User: What chemical problem does this site on a bacterial DUF4406 domain-containing protein pose for a nanobody?
Target: MTVYIAGPMSDLPDSNYPAFNAVAKKLRAQGIDVRNPAENDAGSTGGTWEHYMRLGLRQLLECDEIMLLPGWRNSRGARIEHHIACELRMTVTEWSA
Starting nanobody: EVQLVESGGGLVQTGGSLRLSCTASGSISSFNHTGWYRQVPGTQYELVAGINKIGRTKYEDSVKGRFTISRDNAKNTLYLQMNSLKPEDTGMYYCAGLYLATIETSWGQGTQVTVSS

The two are predicted to dock like this:
Amino acid sequence: MTVYIAGPMSDLPDSNYPAFNAVAKKLRAQGIDVRNPAENDAGSTGGTWEHYMRLGLRQLLECDEIMLLPGWRNSRGARIEHHIACELRMTVTEWSA
Amino acid sequence: EVQLVESGGGLVQTGGSLRLSCTASGSISSFNHTGWYRQVPGTQYELVAGINKIGRTKYEDSVKGRFTISRDNAKNTLYLQMNSLKPEDTGMYYCAGLYLATIETSWGQGTQVTVSS
């Protein structure tokens, strides 16, 4: 079972990486495989929104489930990922930490 | 809180079969994931077999082809059919259910499986 984490990143402090990483850590402690888009930009600079969106979508397609962080409705990328997950009949969970 | 109760463990000879059952006090379909874990003394728990809400299954490599996980939502019961049992399958077997919304796992108390040579 593999979970994709989706949520707002741009326009937040530290690109909201602490929130993504905290959820990823908690899921992995339960033995769950996680695809965390906050881990995608290691060593990468100057990438466009479309570049990172393509990376995230590739990871989403590997997952059985999507976990939505608070504020996801205000993120264009997270709304796209949510829509695709719904169309693929993936399990959708909203994180309420 | 949904409670999980395992049954079906026991002593069996190598090559034998056992069927473990795990009955939930509430709706077993409320879990995002359910599965069977085992603990060999002195080791960590390891996932033996899992099944998610949509029926996708996952097996530890050493049990593939020998063990089958299934779920009966009408009976609120998770099953593990264990065939071609080996001494290394000996251990305490636990049923577990995971709620993703809280990232919390509910555990049963375990049932002992002992496979004699």
């Amino acid at each position: 079972m593999t979970v994709y984490i989706a949520g707002p990143m741009s326009d937040l402090p530290d690109s909201n990486y602490p929130a993504f990483n905290a959820v990823a850590k908690k899921l992995r402690a339960q033995g769950i495989d996680v695809r965390n888009p906050a881990e995608n930009d290691a060593g990468s600079t100057g990438g466009t929104w479309e570049h990172y969106m393509r990376l995230g979508l590739r990871q989403l397609l590997e997952c059985d489930e999507i976990m939505l962080l608070p504020g996801w409705r205000n993120s264009r990328g997270a709304r796209i990922e949510h829509h695709i997950a719904c169309e693929l009949r993936m399990t959708v969970t909203e994180w309420s930490a | 809180e949904v409670q999980l109760v395992e049954s079906g463990g026991g002593l069996v000879q190598t090559g034998g079969s056992l069927r473990l059952s795990c009955t939930a006090s509430g709706s077993i379909s409320s879990f995002n994931h359910t599965g069977w874990y085992r603990q060999v003394p002195g080791t960590q728990y390891e996932l033996v077999a899992g099944i998610n809400k949509i029926g996708r299954t996952k097996y530890e490599d050493s049990v593939k082809g020998r063990f089958t996980i299934s779920r009966d939502n009408a009976k609120n019961t998770l099953y593990l059919q264990m065939n071609s049992l080996k001494p290394e399958d000996t251990g305490m077997y636990y049923c577990a259910g995971l709620y993703l919304a809280t990232i919390e796992t509910s555990w049963g108390q375990g049932t002992q499986v002992t496979v004699s040579s």

Advisor: The site spans helix, strands and loops, mixing greasy side chains with charged ones. A binder must cover the former without stranding the latter away from water. All structures and binding effects here are computed by a model, not measured. Numbering is sequential along each chain, not by an antibody scheme.

User: What does mutating the nanobody's arginine 56 to isoleucine, in CDR2, do?

Advisor: Predicted binding is improved, and this mutant becomes the reference. The starting design has no reliable placement, whereas Ile56 rests against the target's Met1 and Asp64. A hydrophobic side chain plausibly suits the methionine.

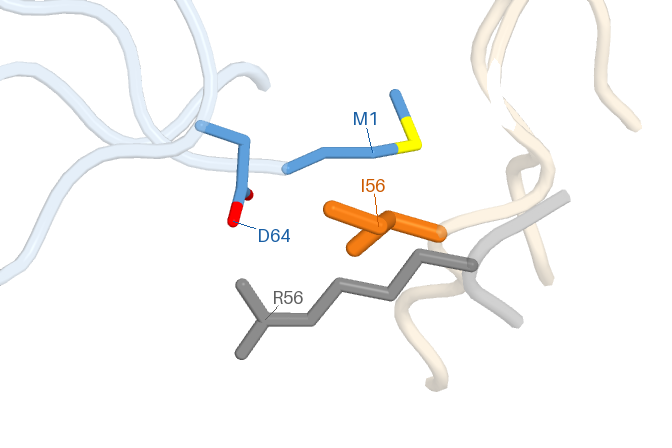
Arginine 56 to isoleucine, with the old side chain gray, the new one orange, and target Met1 and Asp64 blue. In every panel, a dashed line is a polar contact in that particular model; the description keeps to bonds found in a majority of the models.

User: What about leucine 100 to tryptophan with threonine 102 to glutamate, in CDR3?

Advisor: Computed binding goes down sharply, and the model cannot place the mutant with confidence. Leu100 lay against target Met67 and Thr93, while Thr102 grazed Trp95 and Ser96. The indole's bulk or the new charge could be responsible.

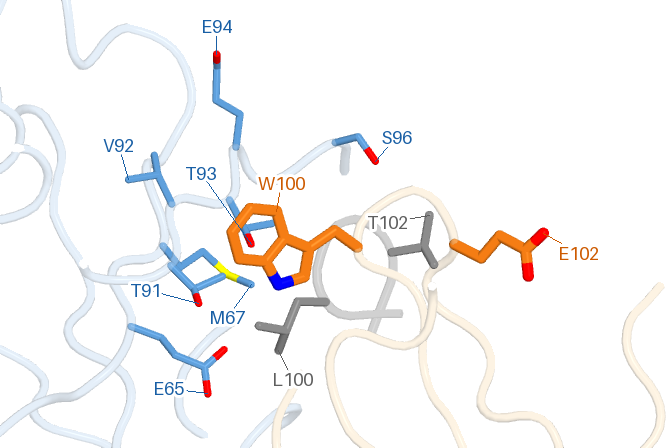
Leucine 100 to tryptophan and threonine 102 to glutamate, overlaid on the earlier pose near target Met67, Thr93 and Ser96.

User: And alanine 101 to serine with isoleucine 103 to leucine, also in CDR3?

Advisor: Predicted binding is greatly improved, making this the reference. Both positions keep their partners: 101 hydrogen-bonds through its backbone to target Ser96, and 103 nestles among Lys26, Leu27, Met67 and Trp95. Elsewhere, binder Asn32 gains a hydrogen bond to target Thr93, and binder Leu100 trades Met67 for Leu27. The loop may sit better, but this pair cannot show which mutation is responsible.

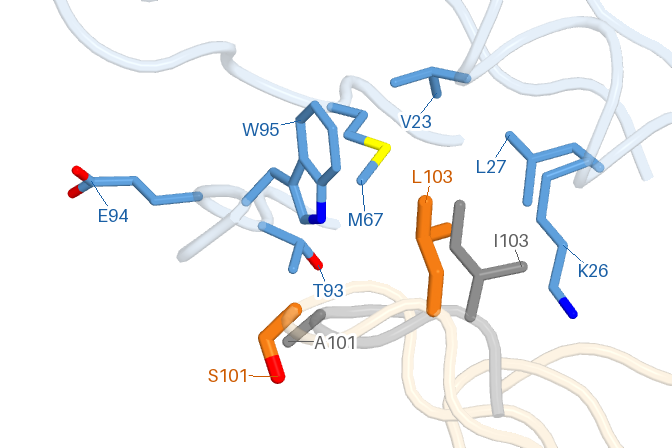
Alanine 101 to serine and isoleucine 103 to leucine, with target Lys26, Leu27, Met67 and Trp95.

User: How does glycine 50 to aspartate with asparagine 52 to tyrosine fare?

Advisor: Computed binding goes down steeply, leaving no dependable pose. Both CDR2 residues bordered target Met1, the glycine only lightly. There may be little room for a carboxylate or a ring.

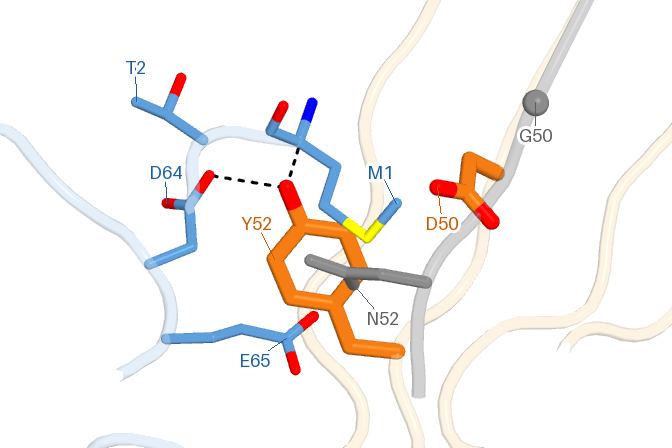
Glycine 50 to aspartate and asparagine 52 to tyrosine, near target Met1, Asp64 and Glu65.

User: Threonine 34 to valine, in CDR1?

Advisor: Predicted binding is essentially unchanged, so the reference stays. Neither residue makes lasting contact with the target, which may be why exchanging a hydroxyl for a methyl matters little.

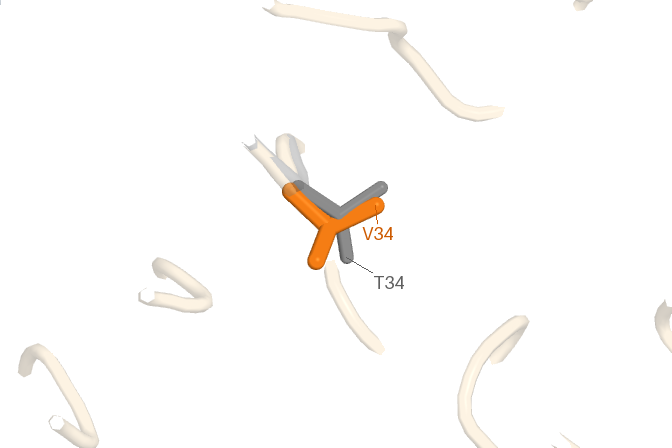
Threonine 34 to valine, with no target residue near enough to draw.

User: What happens with lysine 58 to serine plus leucine 100 to valine?

Advisor: Predicted binding is heavily reduced, and the placement becomes uncertain. CDR2's Lys58 lay along target Met1, formed a salt bridge with Asp33 and hydrogen-bonded to Gly31's backbone. Leu100 touched target Leu27 and Thr93. Both replacements probably lack the reach.

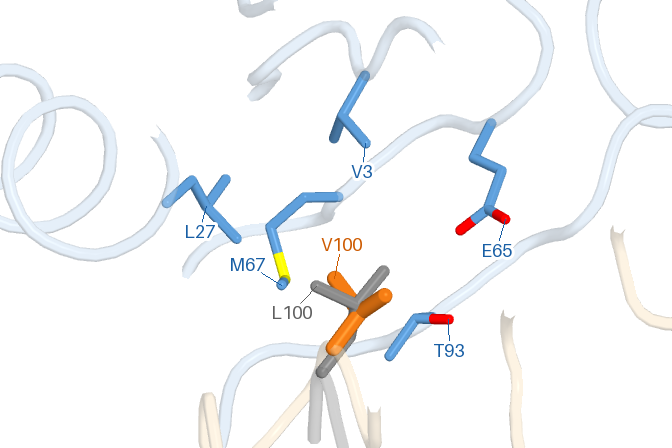
Leucine 100 to valine, with target Val3, Leu27, Met67 and Thr93.

User: Suppose isoleucine 56 goes back to arginine?

Advisor: Computed binding holds about level, and Ile56 stays. Arginine keeps the contacts with target Met1 and Asp64 and adds a salt bridge to the latter. Isoleucine's earlier advantage apparently depends on the surrounding sequence.

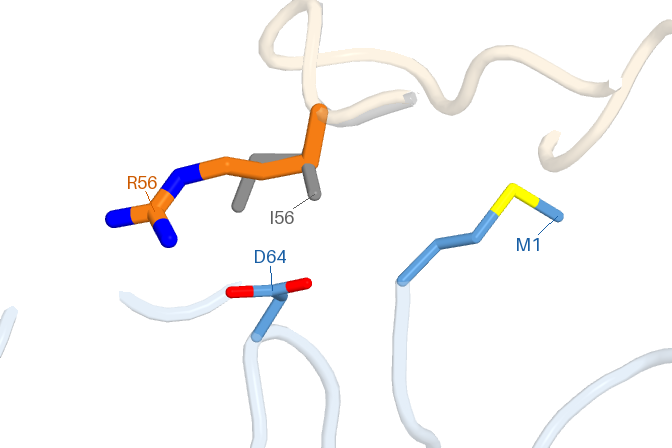
Isoleucine 56 to arginine, beside target Met1 and Asp64.

User: Leucine 103 to phenylalanine?

Advisor: Computed binding goes down. The ring keeps target Lys26, Leu27 and Trp95 but exchanges Met67 for Gln30, and binder Asn32 and Thr105 lose their hydrogen bonds to target Thr93 and Gln30. A flat, larger side chain seems to fit this hollow less well.

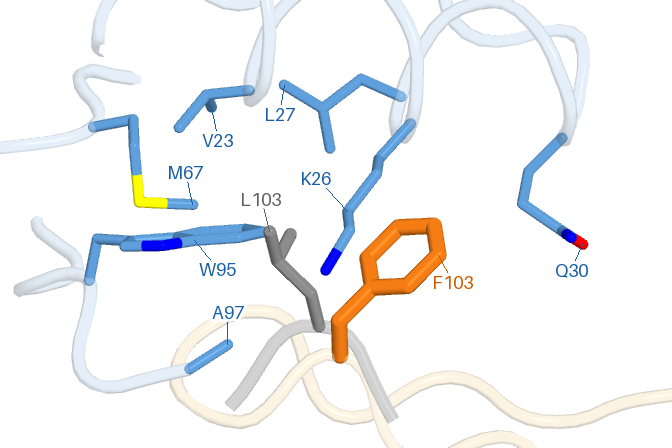
Leucine 103 to phenylalanine, among target Lys26, Leu27, Gln30, Met67 and Trp95.

User: How about lysine 58 to serine with leucine 103 to asparagine?

Advisor: Predicted binding is greatly reduced. Ser58 only brushes target Met1, without the Asp33 salt bridge or the Gly31 hydrogen bond. Asn103 retains just Trp95, as might be expected of a polar amide in greasy surroundings. Either loss could matter.

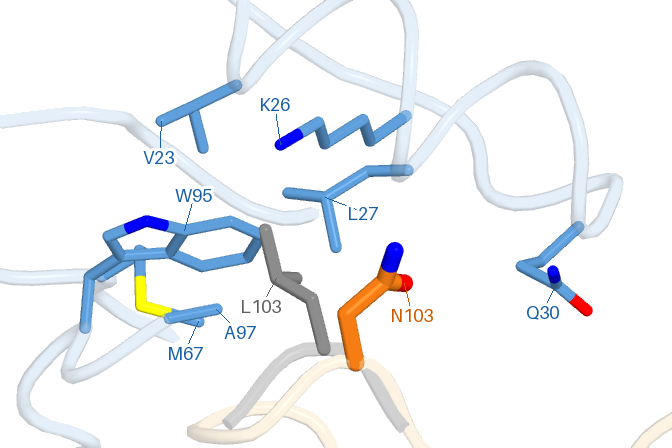
Leucine 103 to asparagine, near target Leu27, Met67 and Trp95.

User: And asparagine 32 to histidine, in CDR1, with leucine 103 to alanine?

Advisor: Down goes computed binding, by a wide margin. His32 skims target Thr93 without hydrogen-bonding, and Ala103 keeps Lys26 and Trp95 but misses Leu27 and Met67. A methyl probably leaves the hollow underfilled, though the histidine may contribute too.

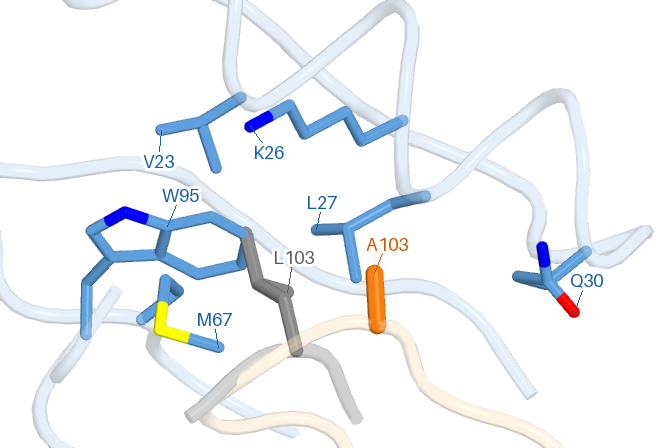
Leucine 103 to alanine, with target Lys26, Leu27, Met67 and Trp95.

User: What does asparagine 32 to aspartate do alone?

Advisor: Predicted binding is reduced. The hydrogen bond to target Thr93 disappears, and Asp32 finds no steady partner. Aspartate has a similar shape but lacks the amide's hydrogen-bond donor, and nearby target Glu65 may repel it.

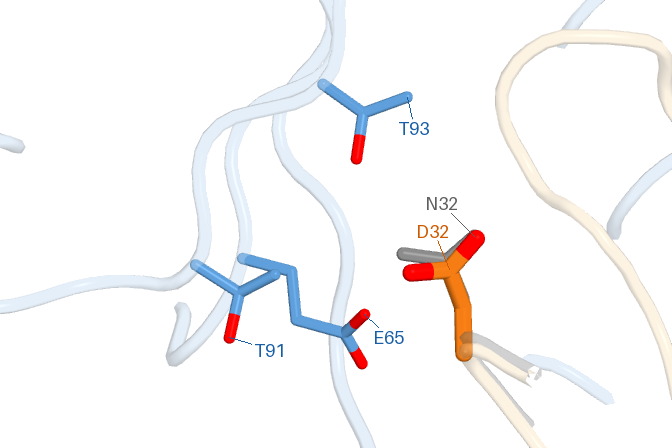
Asparagine 32 to aspartate, near target Glu65, Thr91 and Thr93.

User: Glycine 50 to alanine with leucine 103 to isoleucine?

Advisor: Computed binding goes down a long way. Ala50 sits more firmly against target Met1, and Ile103 keeps leucine's partners. However, binder Tyr37, Lys58 and Leu100 lose packing against target Gln30, Asp33 and Leu27, respectively. The added methyl or the altered branching may shift the nanobody.

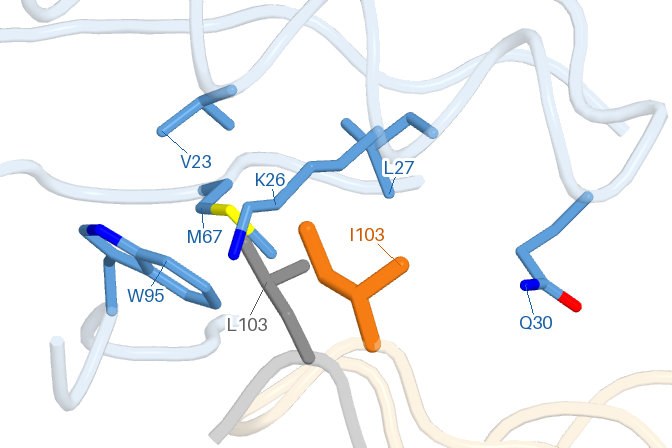
Leucine 103 to isoleucine, among target Lys26, Leu27, Met67 and Trp95.

User: What of isoleucine 56 to leucine with leucine 103 to glutamine?

Advisor: Predicted binding is severely reduced, with no trustworthy pose. Ile56 had touched target Met1 and Asp64, and Leu103 the hollow by Leu27, Met67 and Trp95. The polar glutamine seems the likelier cause, but it is not tested alone.

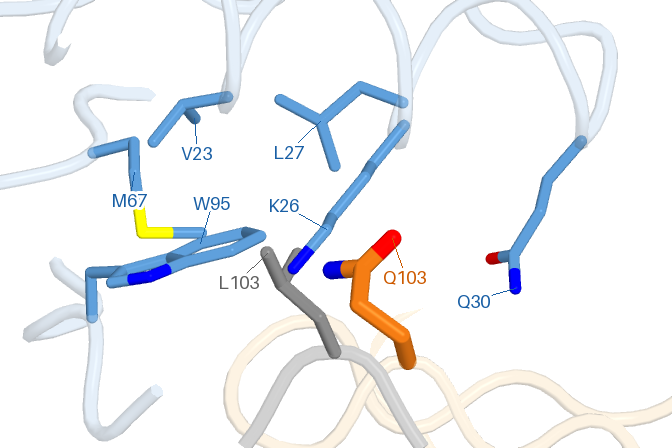
Leucine 103 to glutamine, near target Leu27, Met67 and Trp95.

User: Isoleucine 56 to arginine together with leucine 103 to isoleucine?

Advisor: Computed binding goes down drastically, and the model settles on no clear arrangement. Since Arg56 alone made little difference, Ile103 or the combination is implicated. Branching next to the backbone may fit poorly between target Leu27 and Trp95.

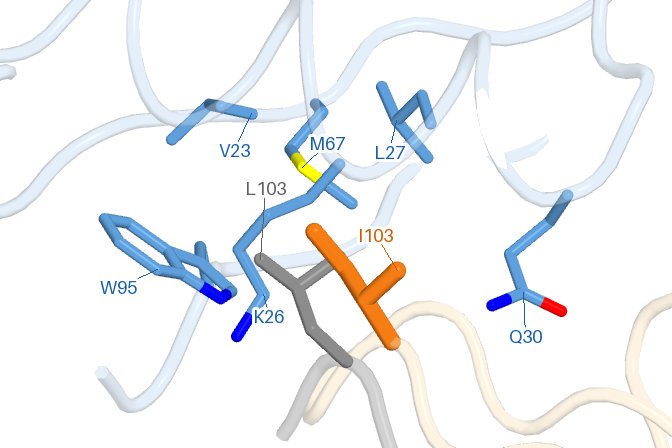
Leucine 103 to isoleucine, beside target Leu27, Met67 and Trp95.

User: And asparagine 52 to arginine?

Advisor: This mutation leaves predicted binding much reduced and the pose unresolved. Asn52 lay against target Met1. Although target Asp64 and Glu65 offer negative charge nearby, the space may be too tight for arginine.

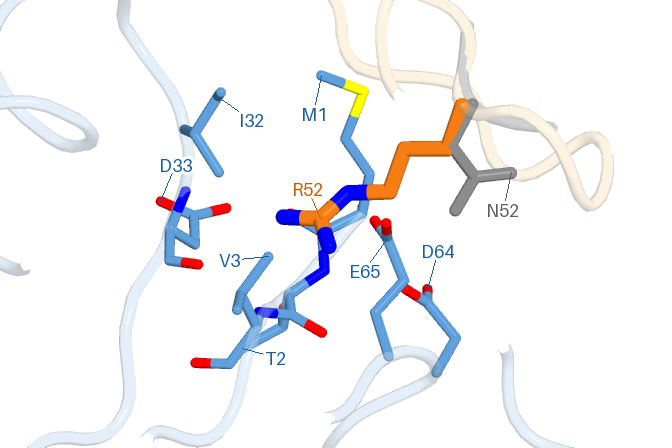
Asparagine 52 to arginine, overlaid on the earlier pose near target Met1, Asp64 and Glu65.

User: How about isoleucine 54 to leucine, in CDR2, with tyrosine 99 to arginine, in CDR3?

Advisor: Computed binding goes up, and both mutations enter the reference. Leu54 adds a faint touch of target Arg89 to those with Asp64 and Thr91. Position 99 has no stable target contact before or after, and binder Leu103 loses target Lys26. These contacts do not explain the gain.

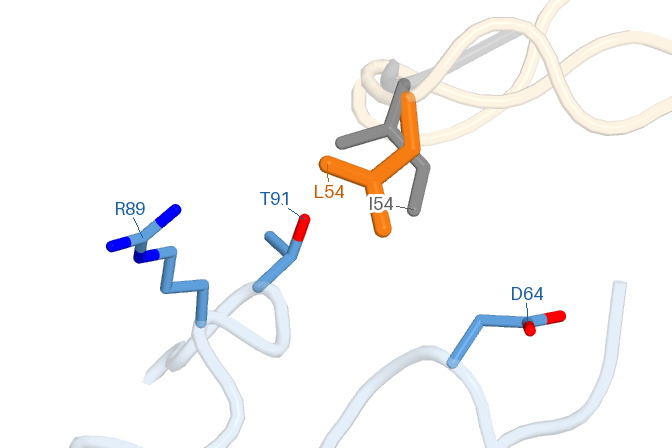
Isoleucine 54 to leucine, with target Asp64, Arg89 and Thr91.

User: Glycine 50 to isoleucine with serine 101 to histidine?

Advisor: Predicted binding is reduced. Ile50 reaches target Met1 and Ile32, while His101 keeps the Ser96 bonds and adds one to Glu94's backbone. Yet binder Asn32 loses target Thr93, and binder His33 and Lys58 lose packing against Glu65 and Met1. The larger residues may displace established contacts.

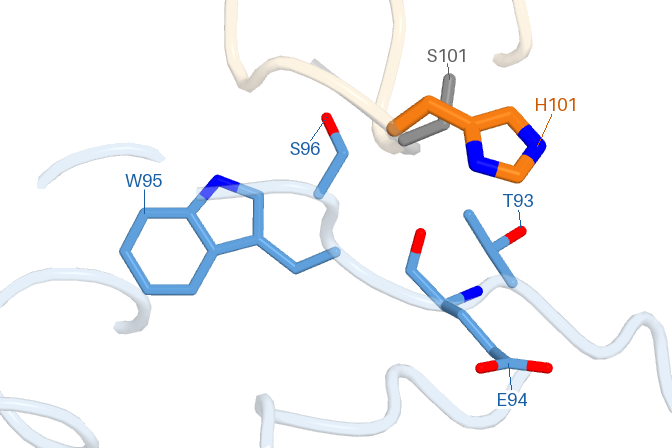
Serine 101 to histidine, alongside target Glu94, Trp95 and Ser96.

User: What do isoleucine 56 to arginine and leucine 103 to isoleucine do in this reference?

Advisor: Computed binding goes down sharply here too. Arg56 leaves target Met1 and only grazes Cys63 and Asp64, while Ile103 exchanges Val23 for Lys26. The binder's framework Tyr37 also loses its hold on target Gln30. Again, branching at 103 may alter how the nanobody sits.

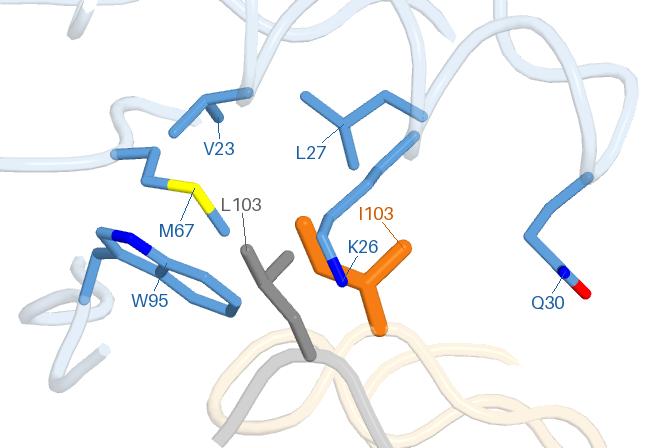
Leucine 103 to isoleucine, with target Val23, Lys26, Leu27, Met67 and Trp95.

User: Which design is best overall, and what does this target want?

Advisor: The best carries Leu54, Ile56, Arg99, Ser101 and Leu103, with a confidently modelled interface and predicted binding greatly improved over the start.
Final nanobody: EVQLVESGGGLVQTGGSLRLSCTASGSISSFNHTGWYRQVPGTQYELVAGINKLGITKYEDSVKGRFTISRDNAKNTLYLQMNSLKPEDTGMYYCAGLRLSTLETSWGQGTQVTVSS

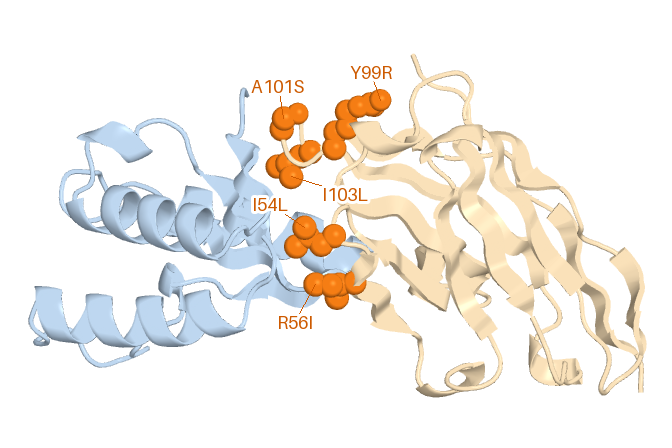
The final complex, with the target pale blue, the binder pale orange and side chains differing from the start as orange spheres.

The predictions favor two CDR3 leucines on the hydrophobic patch: Leu103 against target Val23, Leu27, Met67 and Trp95, and Leu100 against Val3, Leu27, Met67 and Thr93. Between them, Ser101 bonds to target Ser96 through its backbone.

Around this core, they favor a neutral amide at binder position 32 for target Thr93, and lysine at 58 for target Asp33 and Gly31. Binder His33 hydrogen-bonds to target Glu65, and binder Tyr37 and Thr105 to target Gln30, though these three go untested. Near target Met1, the model prefers glycine at 50 and asparagine at 52, while 56 accepts isoleucine or, in some contexts, arginine.

The changes to avoid, going by the predictions, are phenylalanine at 103, aspartate at 32 and arginine at 52. Polar, small or beta-branched residues at 103, resizing 100, shortening 58 and enlarging 50 also look unfavorable, though that evidence comes from paired mutations.